Editing a nanobody against caspase recruitment domain-containing protein 17

The target was caspase recruitment domain-containing protein 17 isoform X1, from Colubridae.

Target sequence, possibly a single domain: MADKKLGEVRTEFIKRVNKTIIKQLLDELLCVGIMSDEEVEEVNVTDKTQDQARILIDNVRKKGPEASRRFIVFLLDRNAFLAEQLDLQAFTAVMLNLLGSACQKFRKSLT

Starting nanobody, numbered sequentially along the chain: QVQLQESGGGLVQAGGSLRLSCAASGRTDNVLIMGWFRQAPGKEREFVAAVFRRSGLTYNADSVKGRFTISRDNAKNTVSLQMNSLKPEDTAVYYCAALDLSYRKREFYDYWGQGTQVTVSS

Modelled complex:
């Protein structure tokens, strides 16, 4: 779901990000372990900002829905303006509601 | 690790108000979202409200919009839910929940409290 949403906003993300935003995202994604040092370096050695954005969003999106959910939530918390431009607020409200309420047994039995 | 403890539940007449509080302790620096869910007897747990750490963005379920206000005090690592104009259908166990940015569990909310009972009589 969230990885599909990143695919839907991919073109607009590439259009709107700048080098400052990319650097901030790379630092945070490395810190939380979504991207490795090697993956961050692949972005950093790429010259054009739009190509950096392509590599970045495709890397996160291809890692699946959990990495993609954390990326979206990170954008909402750290760059609400960009998240608004990508129309992520409505998706996030649905995501917050469904993930907390859907057919889930109470977690006291999880290990 | 993060521990969550709810307080402020109780019995209240319809139309009344309650304020729930949730204190977070432990390694709270990367707790990105804190929020509230509720579960009425025989029903599935449902989302009530959430708030983001830095942006301060809030989200409320449609069923509580205009009546409930979520707020967060990052210095005290607490989240509060002000519940006004309470209705009997708001009767439930209310759970505090948190998403830790650095924790990579399969489920979206990483930590849950034990719950606090809210009962609204007509």

All structures and binding outcomes here came from prediction, not measurement.

Round 1. Asp100→Thr changed a residue in the binder's CDR3 that had a backbone hydrogen bond to target Arg70. With threonine swapped in, predicted binding ended up much like that of the starting design, which remained the parent sequence. Threonine made no steady contact, suggesting that the bond had mattered little.

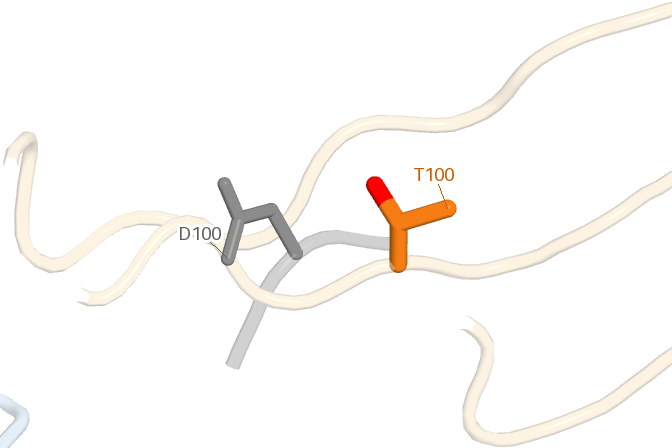
Asp100→Thr, with the old side chain gray and the new one orange; target residues, blue in close-ups, are too distant to appear. Only one of the repeated predictions is pictured each time, with dashes for its possible hydrogen bonds; the text follows the consensus of the predictions, so the two can differ.

Round 2. Lys105→Thr replaced a CDR3 lysine that only grazed target Arg70. Predicted binding stayed about level, and the edit was not kept. Threonine gained a backbone hydrogen bond to target Glu66, apparently of little net value.

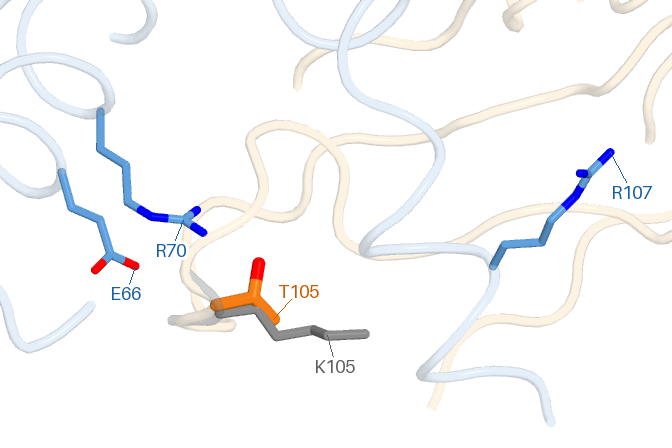
Lys105→Thr with target Glu66, Arg70 and Arg107.

Round 3. Leu101→Ser + Lys105→Ser shortened two CDR3 side chains. The leucine had brushed target Val32, Arg70 and Phe74, and the lysine Arg70. The pair was computed to be affinity-enhancing and entered the parent sequence. Binder Ser101 kept the same light contacts, while Ser105 had no steady partner. The contacts did not explain the gain, and neither edit could be credited alone.

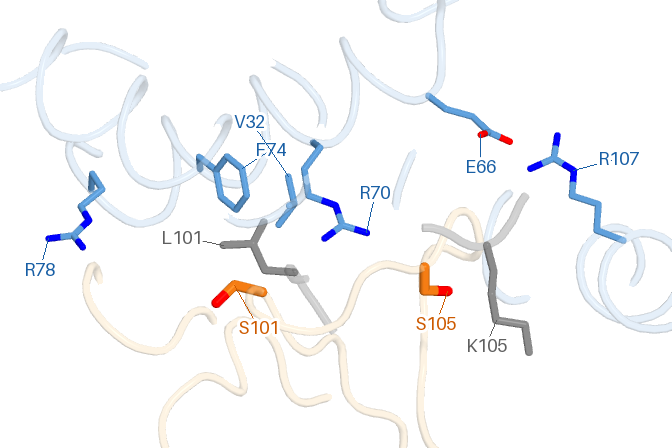
Leu101→Ser + Lys105→Ser with target Val32, Glu66, Arg70 and Phe74.

Round 4. Arg53→Phe + Arg54→Tyr replaced two CDR2 arginines, each with a backbone hydrogen bond to target Asp77. Binder Arg54 also formed salt bridges with target Glu28 and Asp77 and lay against Arg78. Introducing the pair gave far looser predicted binding, so it was discarded. Phe53 hardly reached Asp77, and Tyr54 kept its backbone bond but no salt bridges. Removing positive charge beside these acidic residues was the likely cost.

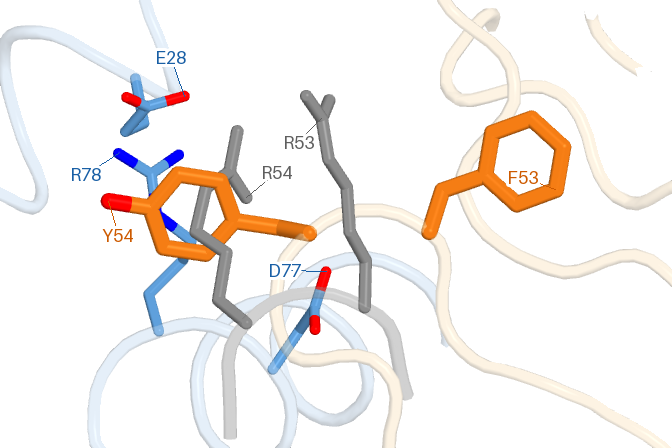
Arg53→Phe + Arg54→Tyr with target Glu28, Asp77 and Arg78.

Round 5. Arg54→Lys + Phe108→Leu altered that salt-bridging arginine and a CDR3 ring resting on target Val73, Leu96 and Leu99. The variant was predicted to associate less readily than the parent sequence and was dropped. Lysine, although positive, formed neither salt bridge, and the smaller leucine missed Val73. Either loss could have been responsible.

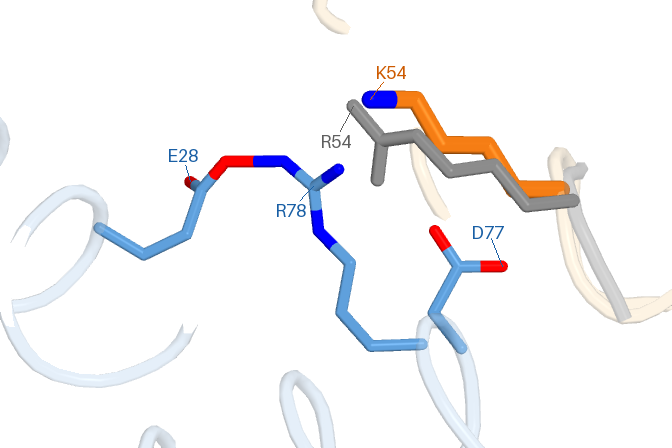
Arg54→Lys with target Glu28, Asp77 and Arg78.

Round 6. Phe52→Leu removed a CDR2 ring seated against target Val73, Leu76 and Asp77. The swap left a far weaker predicted binder and was rejected. Leucine lost Val73, and nearby, binder Arg53 lost its backbone bond and Arg54 its salt bridges. The ring probably both covered the target helix and positioned its own loop.

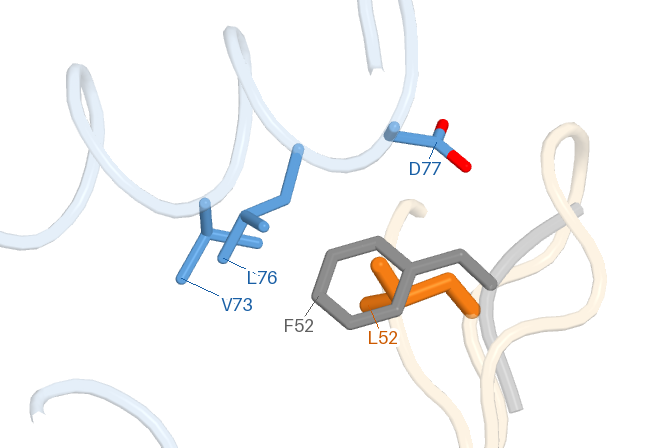
Phe52→Leu with target Val73, Leu76 and Asp77.

Round 7. Ser55→Val changed a CDR2 serine that was hydrogen-bonded to the backbones of target Leu76 and Asp77. Predicted binding dropped sharply, so serine stayed. Valine only skimmed both residues, and binder Arg53 lost its bond to Asp77. A branched side chain with no hydroxyl seemed ill suited to such a close, polar approach.

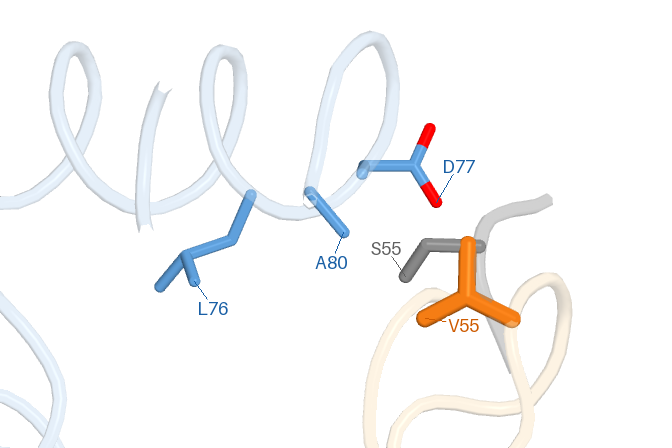
Ser55→Val with target Leu76, Asp77 and Ala80.

Round 8. Asp110→Phe replaced a CDR3 aspartate with no lasting target contact. The edit enhanced computed affinity and joined the parent sequence. The new ring lay against target Leu99, Gly100 and Cys103. It probably helped by covering a nonpolar stretch of helix, where glycine left room for a ring and a carboxylate had nothing to pair with.

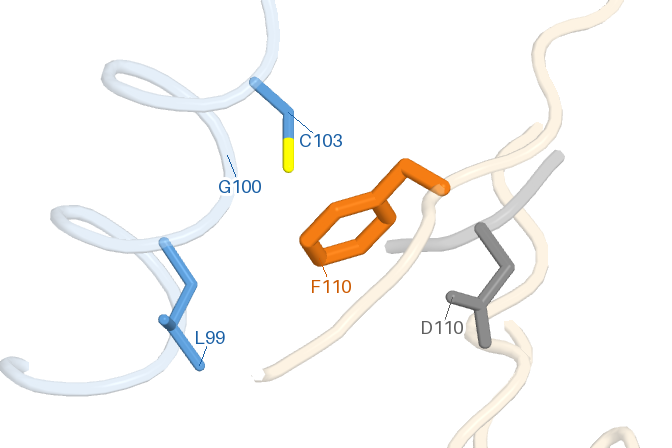
Asp110→Phe with target Leu99, Gly100 and Cys103.

Round 9. Ile33→Tyr + Arg104→Phe edited CDR1 and CDR3. The isoleucine had touched target Val73, while the arginine had leaned on target Val32 and hydrogen-bonded to the backbone of Cys31. With both introduced, modelled binding was much looser, and neither was kept. Binder Tyr33 met target Leu96 instead of Val73, Phe104 made only glancing contact, and Phe52 also lost Val73. The missing hydrogen bond, the added bulk at position 33, or both may have been to blame.

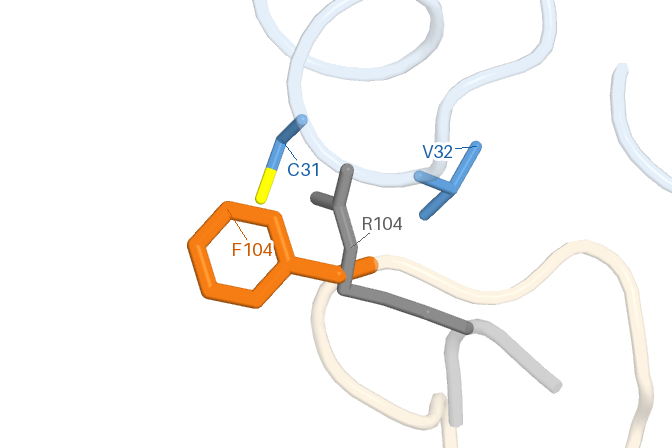
Arg104→Phe with target Cys31 and Val32, the old binder overlaid on the new pose.

Round 10. Arg54→Trp exchanged only the arginine that bridged to target Glu28 and Asp77. This variant was expected to associate less readily than the parent sequence and was set aside. Tryptophan kept the backbone bond and still lay against target Asp77 and Arg78, but that packing apparently could not replace the salt bridges.

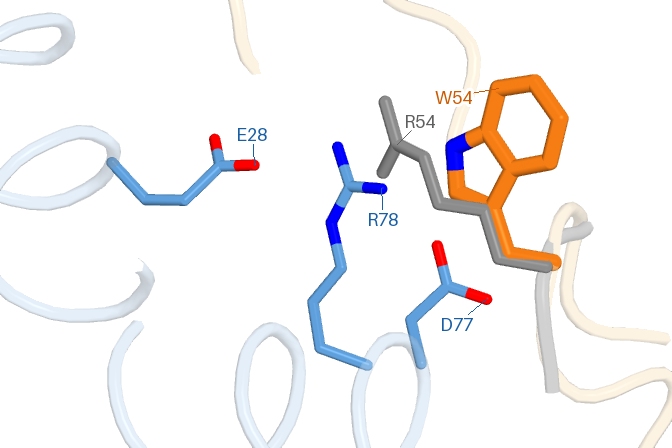
Arg54→Trp with target Glu28, Asp77 and Arg78.

Round 11. Phe52→Tyr added a hydroxyl to the ring that now contacted target Val73, Leu76, Asp77 and Thr92. The swap produced a stronger predicted binder, which became the parent sequence. Tyrosine gave up Val73 but held the other contacts and hydrogen-bonded to Thr92. Adding a polar bond with little change in shape plausibly explained the gain.

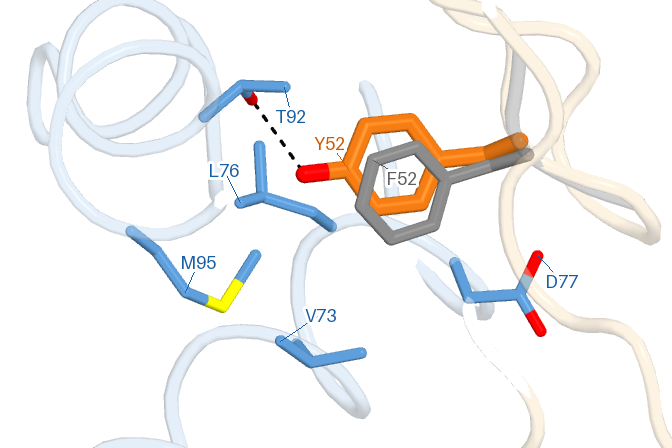
Phe52→Tyr with target Val73, Leu76, Asp77 and Thr92.

Round 12. Tyr52→Trp enlarged that ring, which sat on target Leu76 and Asp77 and bonded to Thr92. Computed binding fell, and tyrosine was retained. Tryptophan also bonded to Thr92 and reached target Val73 and Met95 as well, but binder Arg53 and Arg54 lost their backbone bonds to Asp77. Its bulk probably displaced the loop, outweighing the extra packing.

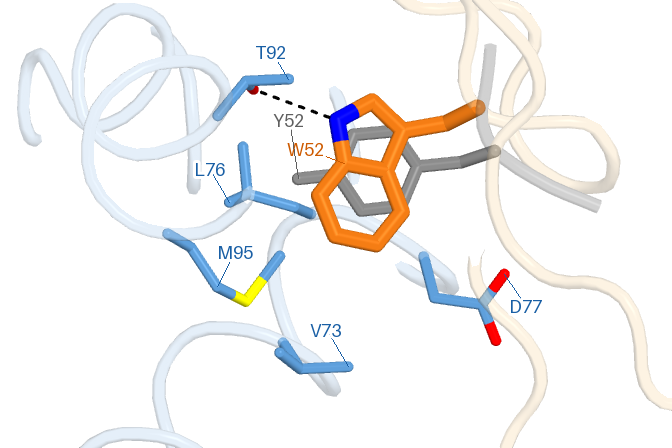
Tyr52→Trp with target Val73, Leu76, Asp77, Thr92 and Met95.

Round 13. Arg54→Tyr, this time alone, replaced an arginine that formed a salt bridge with target Asp77 and lay beside Arg78. It was predicted to be strongly affinity-reducing and was not adopted. Tyrosine preserved the packing and backbone bond without the salt bridge. Attraction to Asp77 seemed to matter more than relief from the like charge of Arg78.

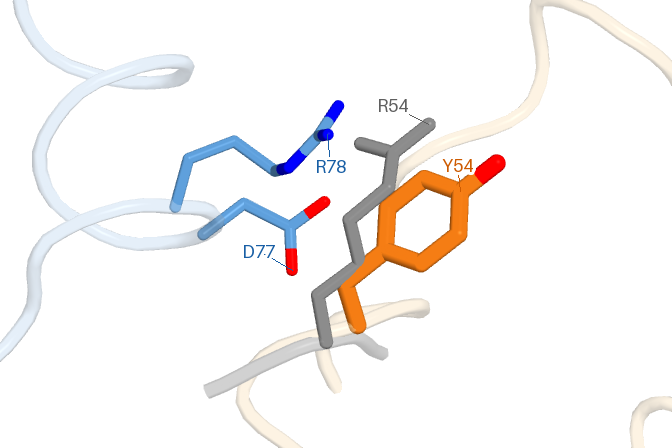
Arg54→Tyr with target Asp77 and Arg78.

Round 14. Ser102→Gly + Arg106→Ile changed two CDR3 residues with backbone hydrogen bonds to target Arg70. The arginine also bonded to the backbone of target Gly33, touched Ile34 and Glu66, and sat near Lys63. Introducing both tightened predicted binding, and they passed into the parent sequence. Glycine made no steady contact, while isoleucine kept the Ile34 packing and the Arg70 bond. Less repulsion from Lys63, a nonpolar partner for Ile34, or glycine's backbone freedom might have helped, but the edits were not tried separately.

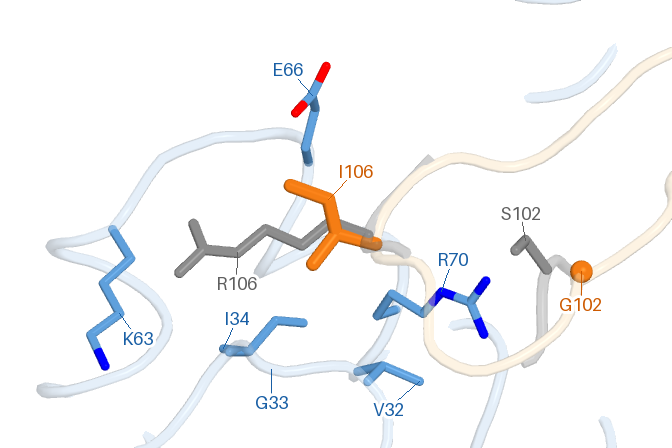
Ser102→Gly + Arg106→Ile with target Gly33, Ile34, Lys63, Glu66 and Arg70.

Round 15. Arg53→Lys altered a residue with a backbone hydrogen bond to target Asp77. The variant was modelled to associate about as readily as the parent sequence, which stayed unchanged. Lysine kept both the bond and the positive charge, suggesting that arginine itself was not required here.

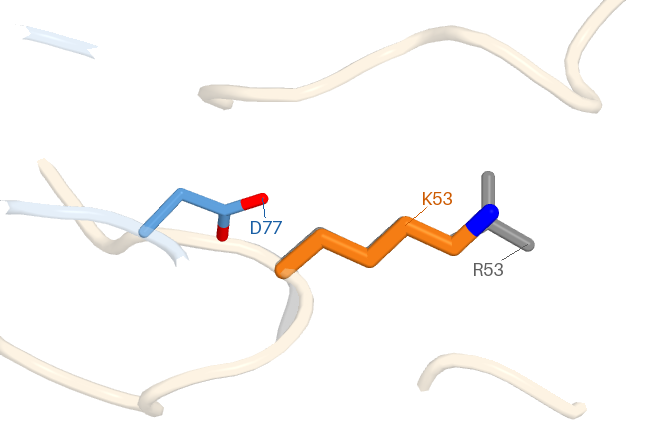
Arg53→Lys with target Asp77.

Round 16. Tyr52→Val + Arg54→Tyr replaced the ring on target Leu76, Asp77 and Thr92 and the arginine against target Asp77 and Arg78. The binder ended up far weaker in prediction, and the pair was rejected. Valine touched only Asp77, while Tyr54 kept the packing and backbone bond. Losing the ring probably hurt, though tyrosine at 54 had also been harmful alone. Arg54 showed no salt bridge in this parent sequence, so a broken bridge could not explain this drop.

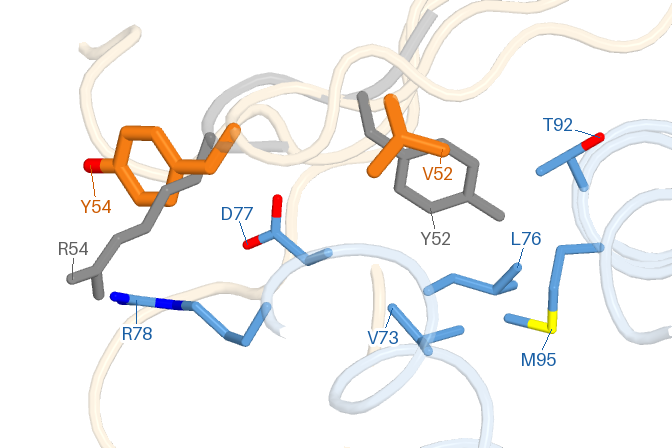
Tyr52→Val + Arg54→Tyr with target Leu76, Asp77, Arg78 and Thr92.

Round 17. Gly102→Arg + Phe108→Ile changed a glycine with no steady partner and a ring nestled among target Arg69, Arg70, Val73 and Leu99. Predicted binding dropped, and the parent sequence stood. Arginine found no lasting contact, isoleucine only brushed the site, and binder Ser101 and Ile106 lost their backbone bonds to Arg70. As in round 5, losing the ring was a plausible cause, but neither round isolated it.

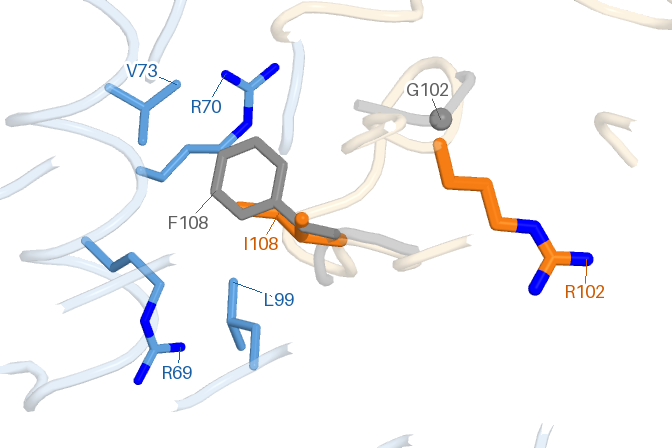
Gly102→Arg + Phe108→Ile with target Arg69, Arg70, Val73 and Leu99.

The best design emerged in round 14 and was predicted to bind far better than the start, with a confidently modelled interface. It carried Phe52→Tyr + Leu101→Ser + Ser102→Gly + Lys105→Ser + Arg106→Ile + Asp110→Phe.

Final sequence: QVQLQESGGGLVQAGGSLRLSCAASGRTDNVLIMGWFRQAPGKEREFVAAVYRRSGLTYNADSVKGRFTISRDNAKNTVSLQMNSLKPEDTAVYYCAALDSGYRSIEFYFYWGQGTQVTVSS

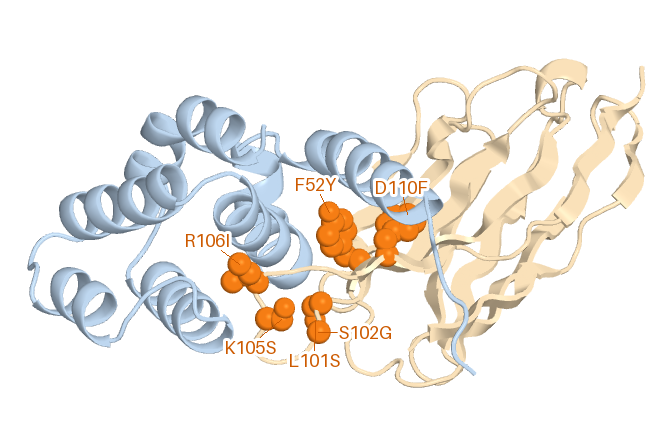
The final complex, with the target pale blue, the binder pale orange and side chains that differ from the start as orange spheres.

The predictions favored a CDR2 fitted closely around target Leu76 and Asp77. Binder position 52 did best with a single aromatic ring, ideally tyrosine bonding to target Thr92. Position 54 preferred arginine, position 55 suited a small, hydrogen-bonding serine, and position 53 accepted arginine or lysine.

In CDR3, they favored phenylalanine at 110 over target Leu99, Gly100 and Cys103, and probably phenylalanine at 108. Small residues at 101, 102 and 105 and isoleucine at 106 suited the loop around target Arg70, though their gains came only in pairs. The changes to avoid were aliphatic or oversized residues at 52, aromatics at 54, valine at 55, and tyrosine at 33 combined with phenylalanine at 104.